Client: Which surface of the target does this nanobody cover?

Consultant: It covers a patch of helices and loops on elongation factor Ts from Planctomycetota, where an exposed phenylalanine sits among polar and charged side chains. Every structure and outcome here is computed, not measured.

Client: The target sequence is: MAITAQQVNDLRQRTGAGLMECKGALAESGGDLEKAVDILRKKGRAKADKLADREAKAGRVGAYVHFNGKVAAMVELTSETDFVANTDDFQNLLRDIALHISFAKPTVVKREQLSPELIEREKAIFEDQVKGKPAEMAEKILQGKLEKGLFMQHVLLDQEFCNQEKFKGTISEMLKAVVGKIRENITVRRFAWFEIGTGAAASL

The starting nanobody, our first working design, is: QVQLVESGGGLVQAGGSLRLSCAASGFTISDYNMAWYRQAPGKEREWVAAIIVGIGEIKYADSVKGRFTISRDNAKNTVYLQMNSLKPEDTAVYYCYVRVNGKYWGQGTQVTVSA

This is the structural model for those sequences.
């Protein structure tokens, strides 16, 4: 039950959370490091959710051009203040999101931006693919196909970050982790990517 | 409730130094981002220095890097701005800033740097 300085330091290194937050999480988990990490992530998400409606009109534009010159991405990441936009945490997040977009090539930031016609077409295909299976099995398979075949392919916030060694989770979770850490709302307002030989040649 | 009180401003010759203090009440400074802003007459208010919550990442505007140092004393619930090598263009009212449930500013402290 006694929380050691080593345990607190290990949790701090893994999470970037403040000392008192780490001590509290370890106390709550009974000294279990993995549970304490989960506790801190949960609290960070809760903090981010409370901030989600705040206006965030400051920010920074970031870009990534791959070494071979064949793909590039540009991102508008917003913050509530310009000094947060100048922090290392914010700029690292911006760089990571730009690089991720160049790799994962989403088409929209969030699910609400998906075309209703696309959603209905893909749902119909997936429902047909599970036709004739037991209801419990069909429901599980359908949900998995929606996540993998629609949301994960098109929606930035639903995609798993391309470098799971740096951050394990989705772009949404990565955003929320930073928001919870720096206590300002941060959003991806918009993005673009180009890849040589893909997409229409039209502008806009 | 939430209150920020700046002090330490004054008149100083170019090349001189001043230390500003921001005494906070109604919240714990280590739980929030704290920043110093300044506003010269006829100009927009601009950020100069900030301490970010958590491990206390510190950032400066390019115009003050190497000359200004922000710090905090959590026991006194106070944020400081050490201003060295002051220039006439540093002349402004300096404000302490925090966002708790809303944005809060101090009343400001005047810094005047004479040539």
């Amino acid at each position: 039950m006694a929380i050691t300085a080593q345990q607190v330091n290990d949790l701090r290194q893994r999470t970037g959370a403040g000392l008192m937050e780490c001590k509290g999480a370890l106390a709550e988990s009974g000294g279990d490091l993995e549970k304490a990490v989960d506790i801190l992530r949960k609290k960070g998400r809760a903090k981010a959710d409370k901030l989600a409606d705040r206006e965030a009109k400051a920010g920074r534009v970031g870009a990534y051009v791959h070494f071979n010159g064949k793909v590039a991405a540009m991102v508008e990441l917003t913050s509530e203040t310009d000094f947060v936009a100048n922090t290392d945490d914010f700029q690292n997040l911006l760089r990571d999101i730009a690089l991720h977009i160049s790799f994962a090539k989403p088409t929209v930031v969030k699910r609400e931006q998906l075309s209703p016609e696309l959603i209905e077409r893909e749902k119909a295909i997936f429902e047909d693919q599970v036709k004739g299976k037991p209801a419990e099995m069909a429901e599980k398979i359908l949900q998995g196909k929606l996540e993998k075949g629609l949301f994960m392919q098109h929606v930035l916030l639903d995609q798993e970050f391309c470098n799971q060694e740096k951050f394990k989770g989705t772009i949404s979770e990565m955003l929320k982790a930073v928001v919870g850490k720096i206590r300002e709302n941060i959003t991806v307002r918009r993005f673009a990517w180009f890849e040589i030989g893909t997409g229409a040649a039209a502008s806009l | 409730q939430v209150q920020l009180v700046e002090s330490g401003g004054g008149l100083v010759q170019a090349g001189g130094s001043l230390r500003l203090s921001c005494a906070a009440s109604g919240f714990t400074i280590s739980d929030y981002n704290m920043a110093w802003y300044r506003q010269a007459p006829g100009k927009e208010r601009e950020w100069v220095a900030a301490i970010i919550v958590g491990i206390g990442e510190i950032k400066y505007a390019d115009s003050v890097k190497g000359r200004f140092t922000i710090s905090r004393d959590n026991a006194k619930n106070t944020v400081y701005l050490q201003m060295n090598s002051l220039k006439p263009e540093d002349t402004a009212v300096y404000y302490c800033y925090v966002r708790v449930n809303g944005k809060y500013w101090g009343q400001g402290t005047q810094v005047t740097v004479s040539a």

I'm deciding whether to order the D31I variant. Does it bind better or worse?

Consultant: Worse; predicted binding drops. The binder's D31, in CDR1, hydrogen bonds through its backbone to the target's R183, and with isoleucine there is no reliable pose. A backbone bond needs no particular side chain, so the loss may instead reflect removing a negative charge near that arginine.

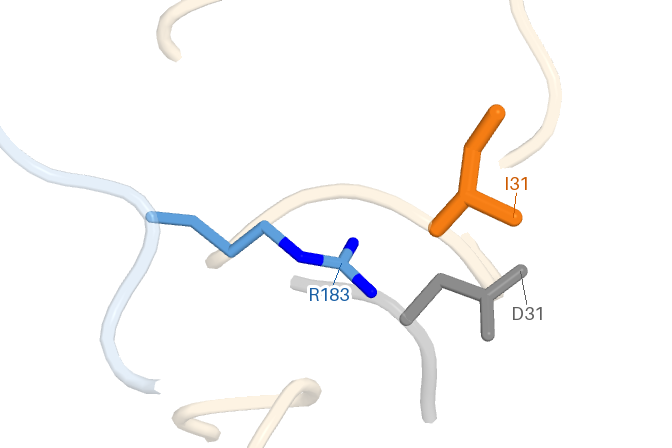
D31I beside the target's R183, with the old side chain gray, the new one orange and the target blue. These views use one predicted model apiece and draw its polar contacts as dashes; the text goes by what most predictions agree on, which may be fewer bonds.

Client: Does D31W improve complementarity at the interface?

Consultant: No, modelled binding worsens sharply. A bulky, uncharged ring replaces the small acid beside the target's R183, and the nanobody can no longer be placed with confidence.

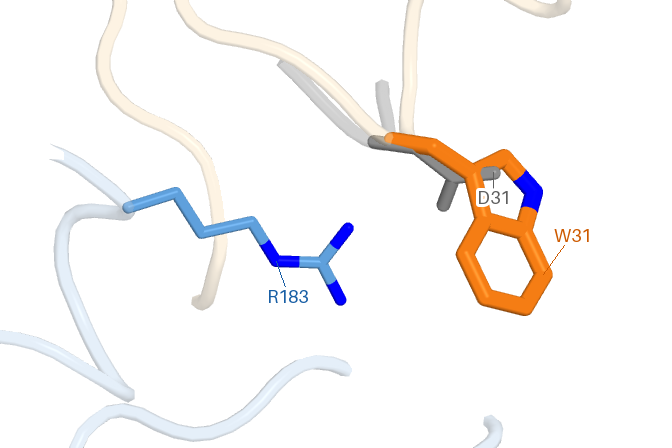
D31W beside the target's R183.

Client: How would you rate E57D/R99A?

Consultant: Very harmful, most likely, going by the prediction. In CDR2, the binder's E57 rests against the target's T87 and D88 and bonds to the D88 backbone. In CDR3, R99 forms a salt bridge with the target's E80. Shortening both may put those partners out of reach, but the pose is uncertain and neither swap can be blamed alone.

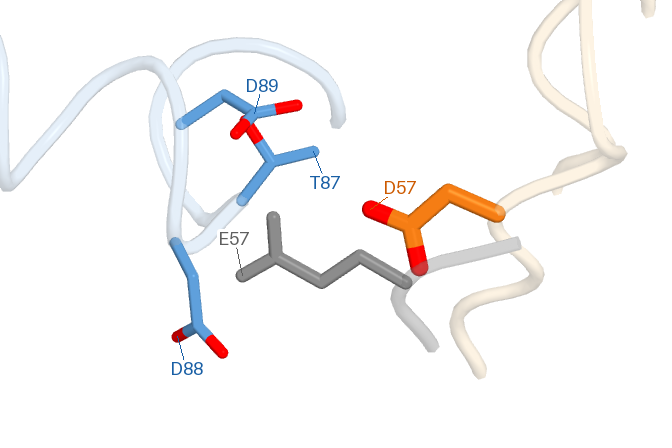
E57D with the target's T87, D88 and D89.

Client: Does E57W retain less affinity than the working design?

Consultant: Yes, it is predicted to retain far less, with no dependable pose. It removes a negative charge near the target's acidic D88 and D89, which might seem helpful. Perhaps the bulky ring, or losing glutamate's bond to the D88 backbone, outweighs that relief.

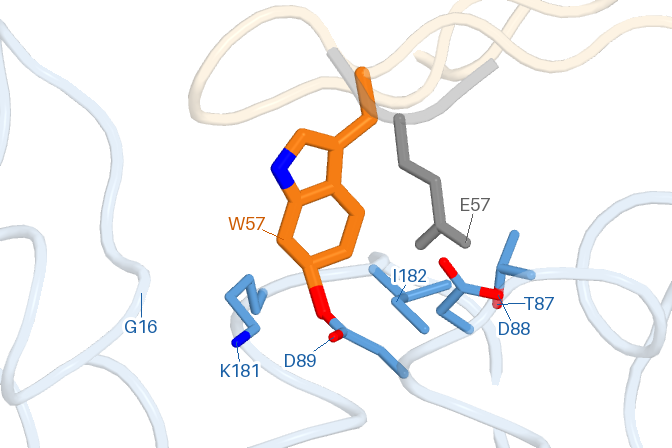
E57W among target residues including T87, D88, D89 and I182.

Client: Tell me if R99I compromises binding.

Consultant: No, computed binding is about the same. Arginine pairs with the target's E80 but also lies against its positively charged R54. Isoleucine gives up both attraction and repulsion and simply leans on E80, while the binder's E57 loses its hold on the target's T87 and D88. These effects may cancel, and the working design stays as it is.

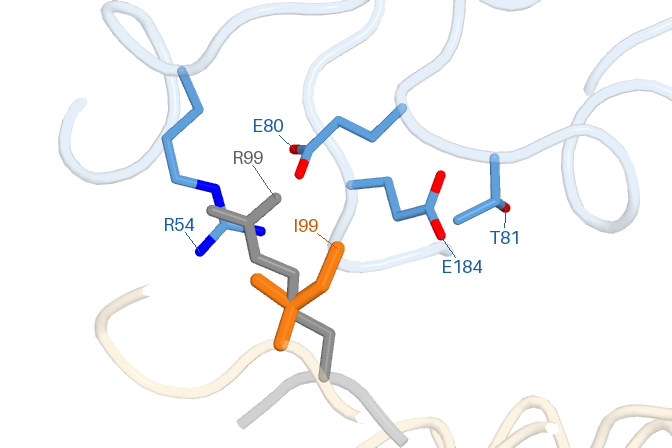
R99I with the target's R54, E80, T81 and E184.

Client: Is binding enhanced by I52E/N101R?

Consultant: No, it is expected to be greatly diminished, and no clear pose emerges. The binder's I52, in CDR2, lies against the target's F83 and T87, whereas N101 in CDR3 has no steady partner. Burying a charge beside a phenyl ring is a plausible cost, though the two swaps aren't separated.

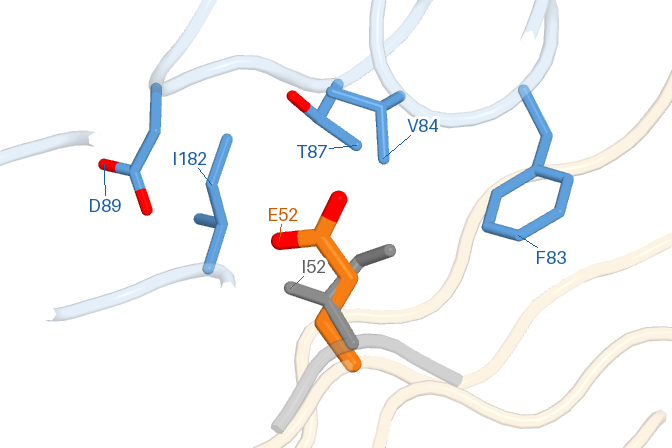
I52E laid onto the earlier design's pose, near the target's F83, V84 and T87.

Client: Would A35V/A50D bind better or worse?

Consultant: Much worse; the prediction gives no trustworthy placement. The binder's A35 in CDR1 and A50 in CDR2 both touch the target's F83. Their small methyl groups probably leave room for the ring. Valine adds bulk and aspartate adds charge, and either could spoil that pocket.

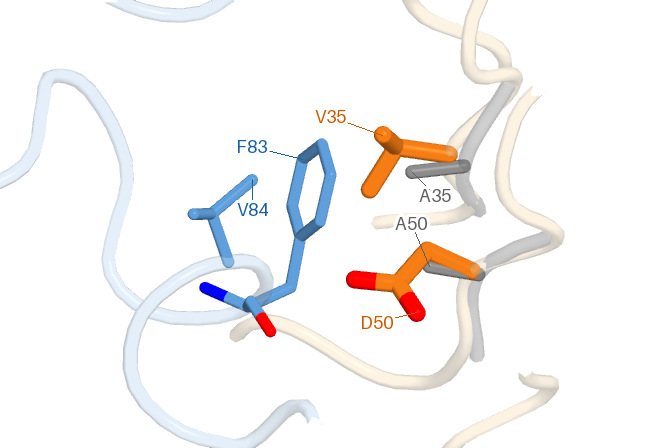
A35V/A50D laid onto the earlier design's pose, with the target's F83 and V84.

Client: Does I52N/N101T improve the fit?

Consultant: No, predicted binding falls steeply and the pose is unresolved. Asparagine is neutral, yet still puts a polar group where isoleucine meets the target's F83. That suggests binder position 52 needs a hydrophobic side chain, although N101 changes in both variants too.

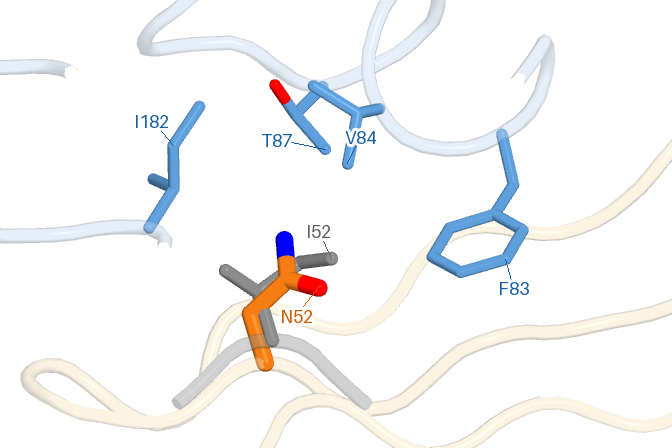
I52N overlaid on the earlier design's pose, with the target's F83, V84, T87 and I182.

Client: Rate V53L/R99N for me.

Consultant: Harmful, most likely; computed binding drops. The binder's V53, in CDR2, contacts the target's I182, and leucine may be too large there. Asparagine at 99 cannot keep the salt bridge to the target's E80. Without a convincing pose, both explanations remain guesses.

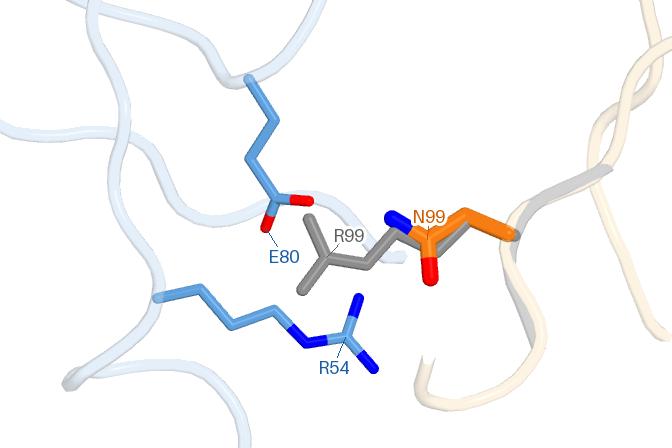
R99N overlaid on the earlier design's pose, with the target's R54 and E80.

Client: Does R99L retain less affinity?

Consultant: No, it is predicted to hold more, and it becomes the working design. Leucine nestles against the target's E80 and E184, with no positive charge to oppose R54. The binder's K103 gains a hydrogen bond to the E80 backbone, though its E57 and K59 lose some packing. Since isoleucine also removes the charge but only breaks even, leucine's shape probably matters.

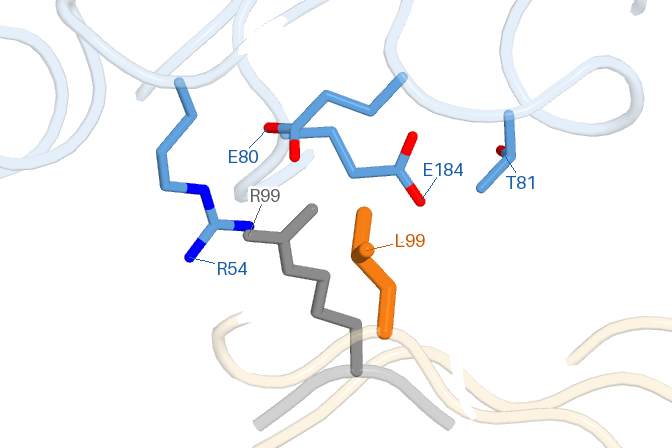
R99L with the target's R54, E80, T81 and E184.

Client: Does N33A/L99Y compromise binding?

Consultant: Yes, modelled binding is badly compromised, with no settled pose. The binder's N33, in CDR1, touches the target's F83 and hydrogen bonds to its I182 backbone, a bond alanine's side chain cannot make. Tyrosine may also crowd the space leucine fills. Either could account for the loss.

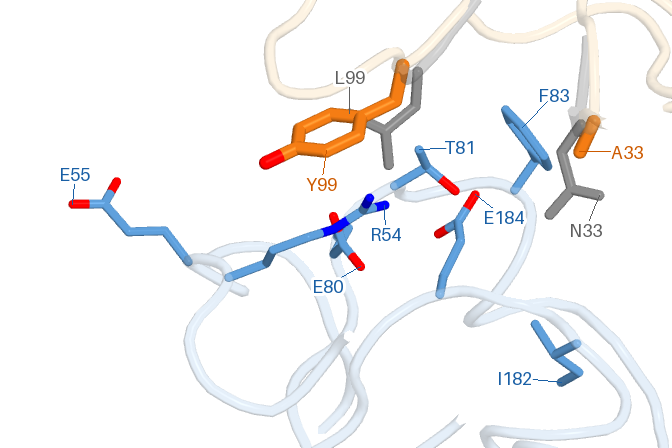
N33A/L99Y laid onto the earlier design's pose, near the target's E80, F83, I182 and E184.

Client: Is binding enhanced by D31E/K103E?

Consultant: Yes, it is enhanced in the prediction, and both swaps join the working design. By now the binder's D31 only grazes the target's R183; E31 restores the backbone hydrogen bond and offers a longer acidic side chain. In CDR3, E103 loses lysine's bond to the target's E80 backbone and has no steady contact. The contacts point toward position 31, but no variant isolates its share.

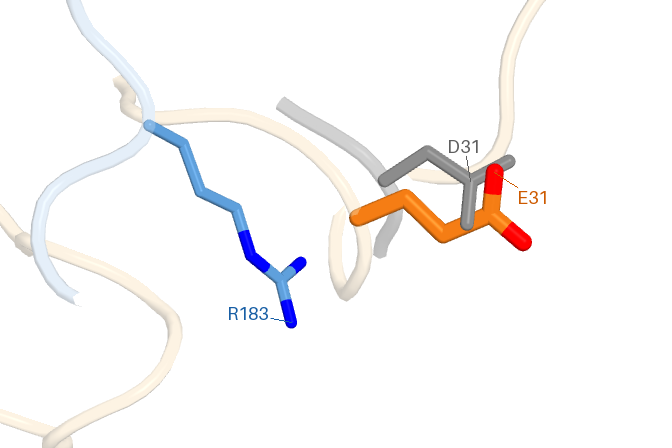
D31E beside the target's R183.

Client: I'm considering ordering V53P/K59Q. Better or worse?

Consultant: Better; predicted binding improves, and both swaps carry forward. Q59, in CDR2, gives up lysine's salt bridge to the target's D88, bonds to N86 itself instead of its backbone, and stays against T87. The binder's V53 by now rests on the target's R183, while proline only brushes G18, E21 and R183. The binder's I55 gains contact with the target's T87 and D89 as I52 leaves T87, so the benefit may come from CDR2 settling differently.

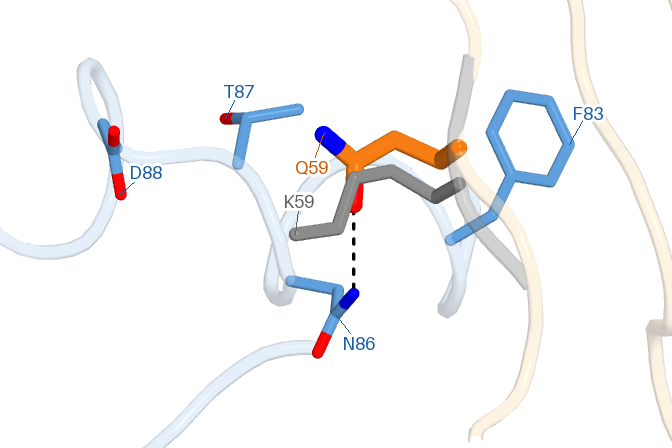
K59Q with the target's F83, N86, T87 and D88.

Client: Does E57Y/Q59H improve complementarity?

Consultant: No, computed binding worsens greatly. Tyrosine removes the like charge near the target's D89 and lies against T87, while the binder's I55 loses its own T87 contact. Histidine rests on the target's N86 and shifts the hydrogen bond back to its backbone. Tyrosine may displace I55, but these modest changes don't fully explain so large a drop.

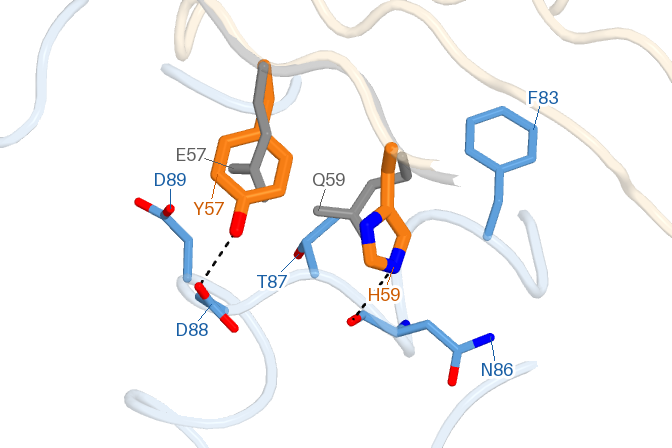
E57Y/Q59H with the target's F83, N86, T87, D88 and D89.

Client: How does G54D/L99F rate?

Consultant: Most likely very harmful; the predicted pose becomes unreliable. The binder's G54, in CDR2, makes a backbone-to-backbone hydrogen bond with the target's G18, a close approach that may need glycine. Phenylalanine also enlarges position 99, so there are two suspects.

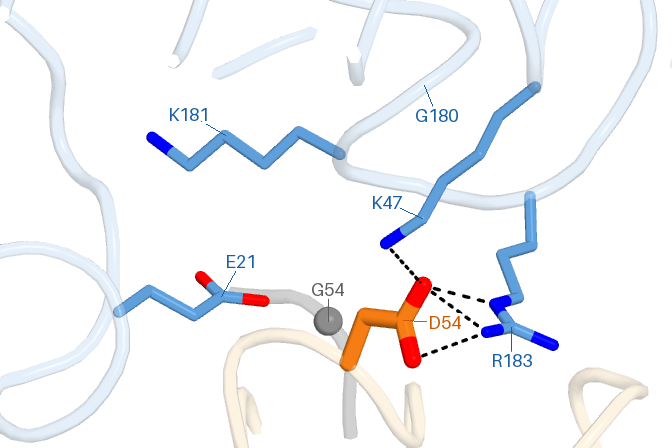
G54D with the target's E21, K47, G180, K181 and R183.

Client: Does L99W retain less affinity than the working design?

Consultant: Yes, far less is expected, and the nanobody finds no clear position. As a single swap, it suggests that the site leucine occupies against the target's E80 and E184 cannot take a large ring. The paired tyrosine and phenylalanine variants agree with that reading.

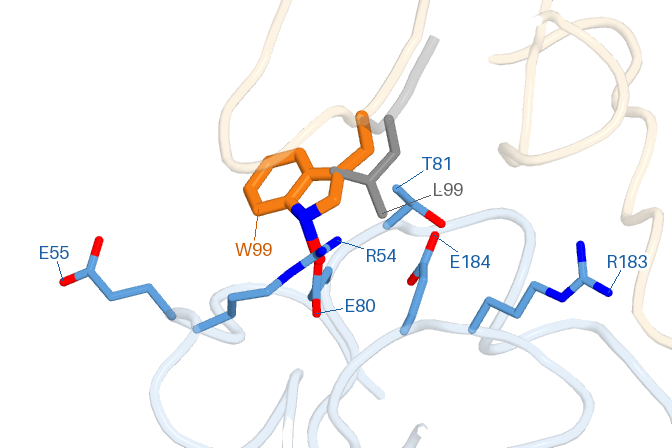
L99W among target residues including R54, E80, T81 and E184.

Client: Tell me whether Y97R/V100I compromises binding.

Consultant: Yes, severely, according to the prediction. The binder's Y97, in CDR3, lies against the target's T81 and F83, which arginine only skims. The framework's Y37 also loses the target's D82 and F83, and W47 loses N86, although the binder's Q59 gains contact there. I100 keeps valine's backbone bond to the target's R54, so losing the aromatic ring is the likelier cause, though unproven.

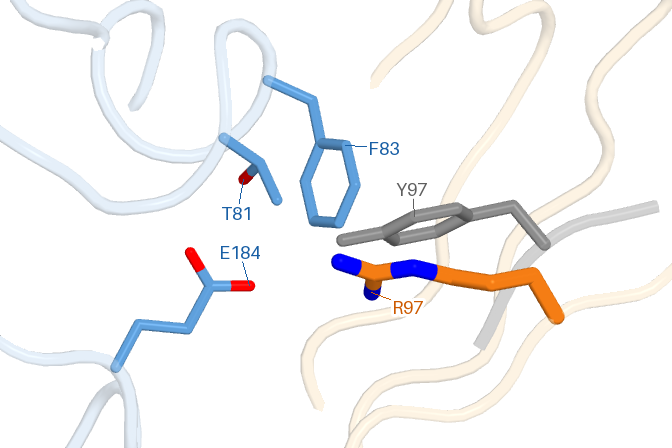
Y97R with the target's T81, F83 and E184.

Client: Is binding enhanced by N33W/E103H?

Consultant: No, modelled binding is much diminished, with no secure pose. The binder's N33 now bonds to both the target's I182 backbone and E184 while touching F83, and tryptophan probably cannot fit that arrangement. The binder's E103 hardly reaches the target's E80, but its swap may contribute too.

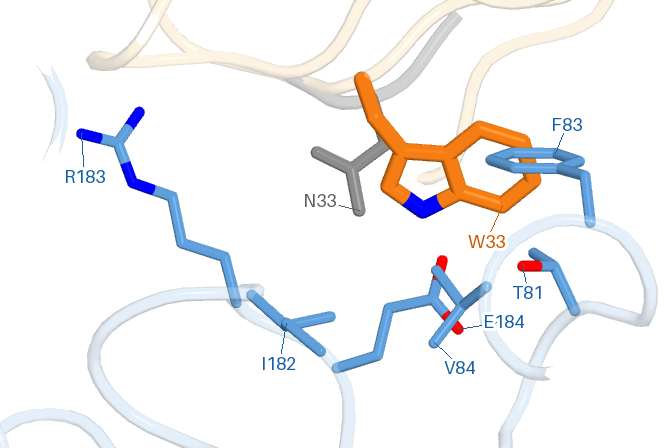
N33W laid onto the earlier design's pose, near the target's F83, I182 and E184.

Client: Which design comes out best overall?

Consultant: The one carrying D31E/V53P/K59Q/R99L/K103E. It is predicted to bind far better than the start, with moderate confidence in its interface. Its sequence is: QVQLVESGGGLVQAGGSLRLSCAASGFTISEYNMAWYRQAPGKEREWVAAIIPGIGEIQYADSVKGRFTISRDNAKNTVYLQMNSLKPEDTAVYYCYVLVNGEYWGQGTQVTVSA

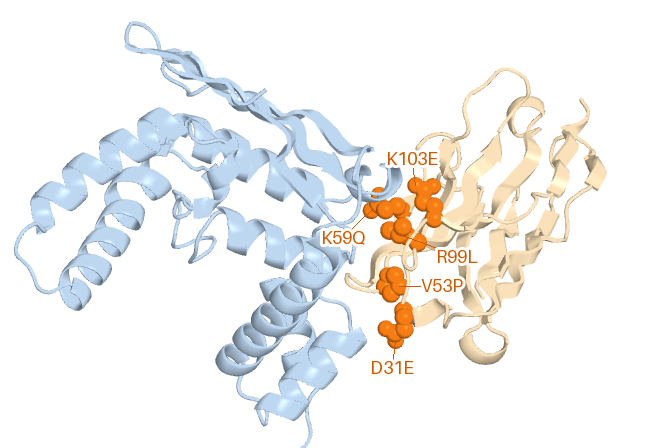
The whole final complex, with the target pale blue, the binder pale orange and the side chains that differ from the start as orange spheres.

Client: So what does this target want from a binder?

Consultant: The predictions favor a snug, largely nonpolar pocket around the target's F83. The binder builds it from small A35 and A50, hydrophobic I52, and aromatic Y37, W47 and Y97. Compact, polar N33 borders the pocket and hydrogen bonds to the target's I182 and E184.

Around that core, they favor an acid at binder position 31 facing the target's R183, where E31 forms a salt bridge in the final model, and leucine at 99 against the target's E80 and E184. In CDR2, they favor P53 and Q59 as a pair, with G54 close to the target's G18 and I55 against its T87, D89, K181 and I182. The binder's E57 is best kept despite its acidic neighbor, since every variant replacing it fares much worse.

They disfavor hydrophobic replacements at 31 and large rings at 99. With less certainty, because those swaps come in pairs, they also disfavor replacing N33 or G54, and adding bulk, polarity or charge to the pocket that holds the target's F83.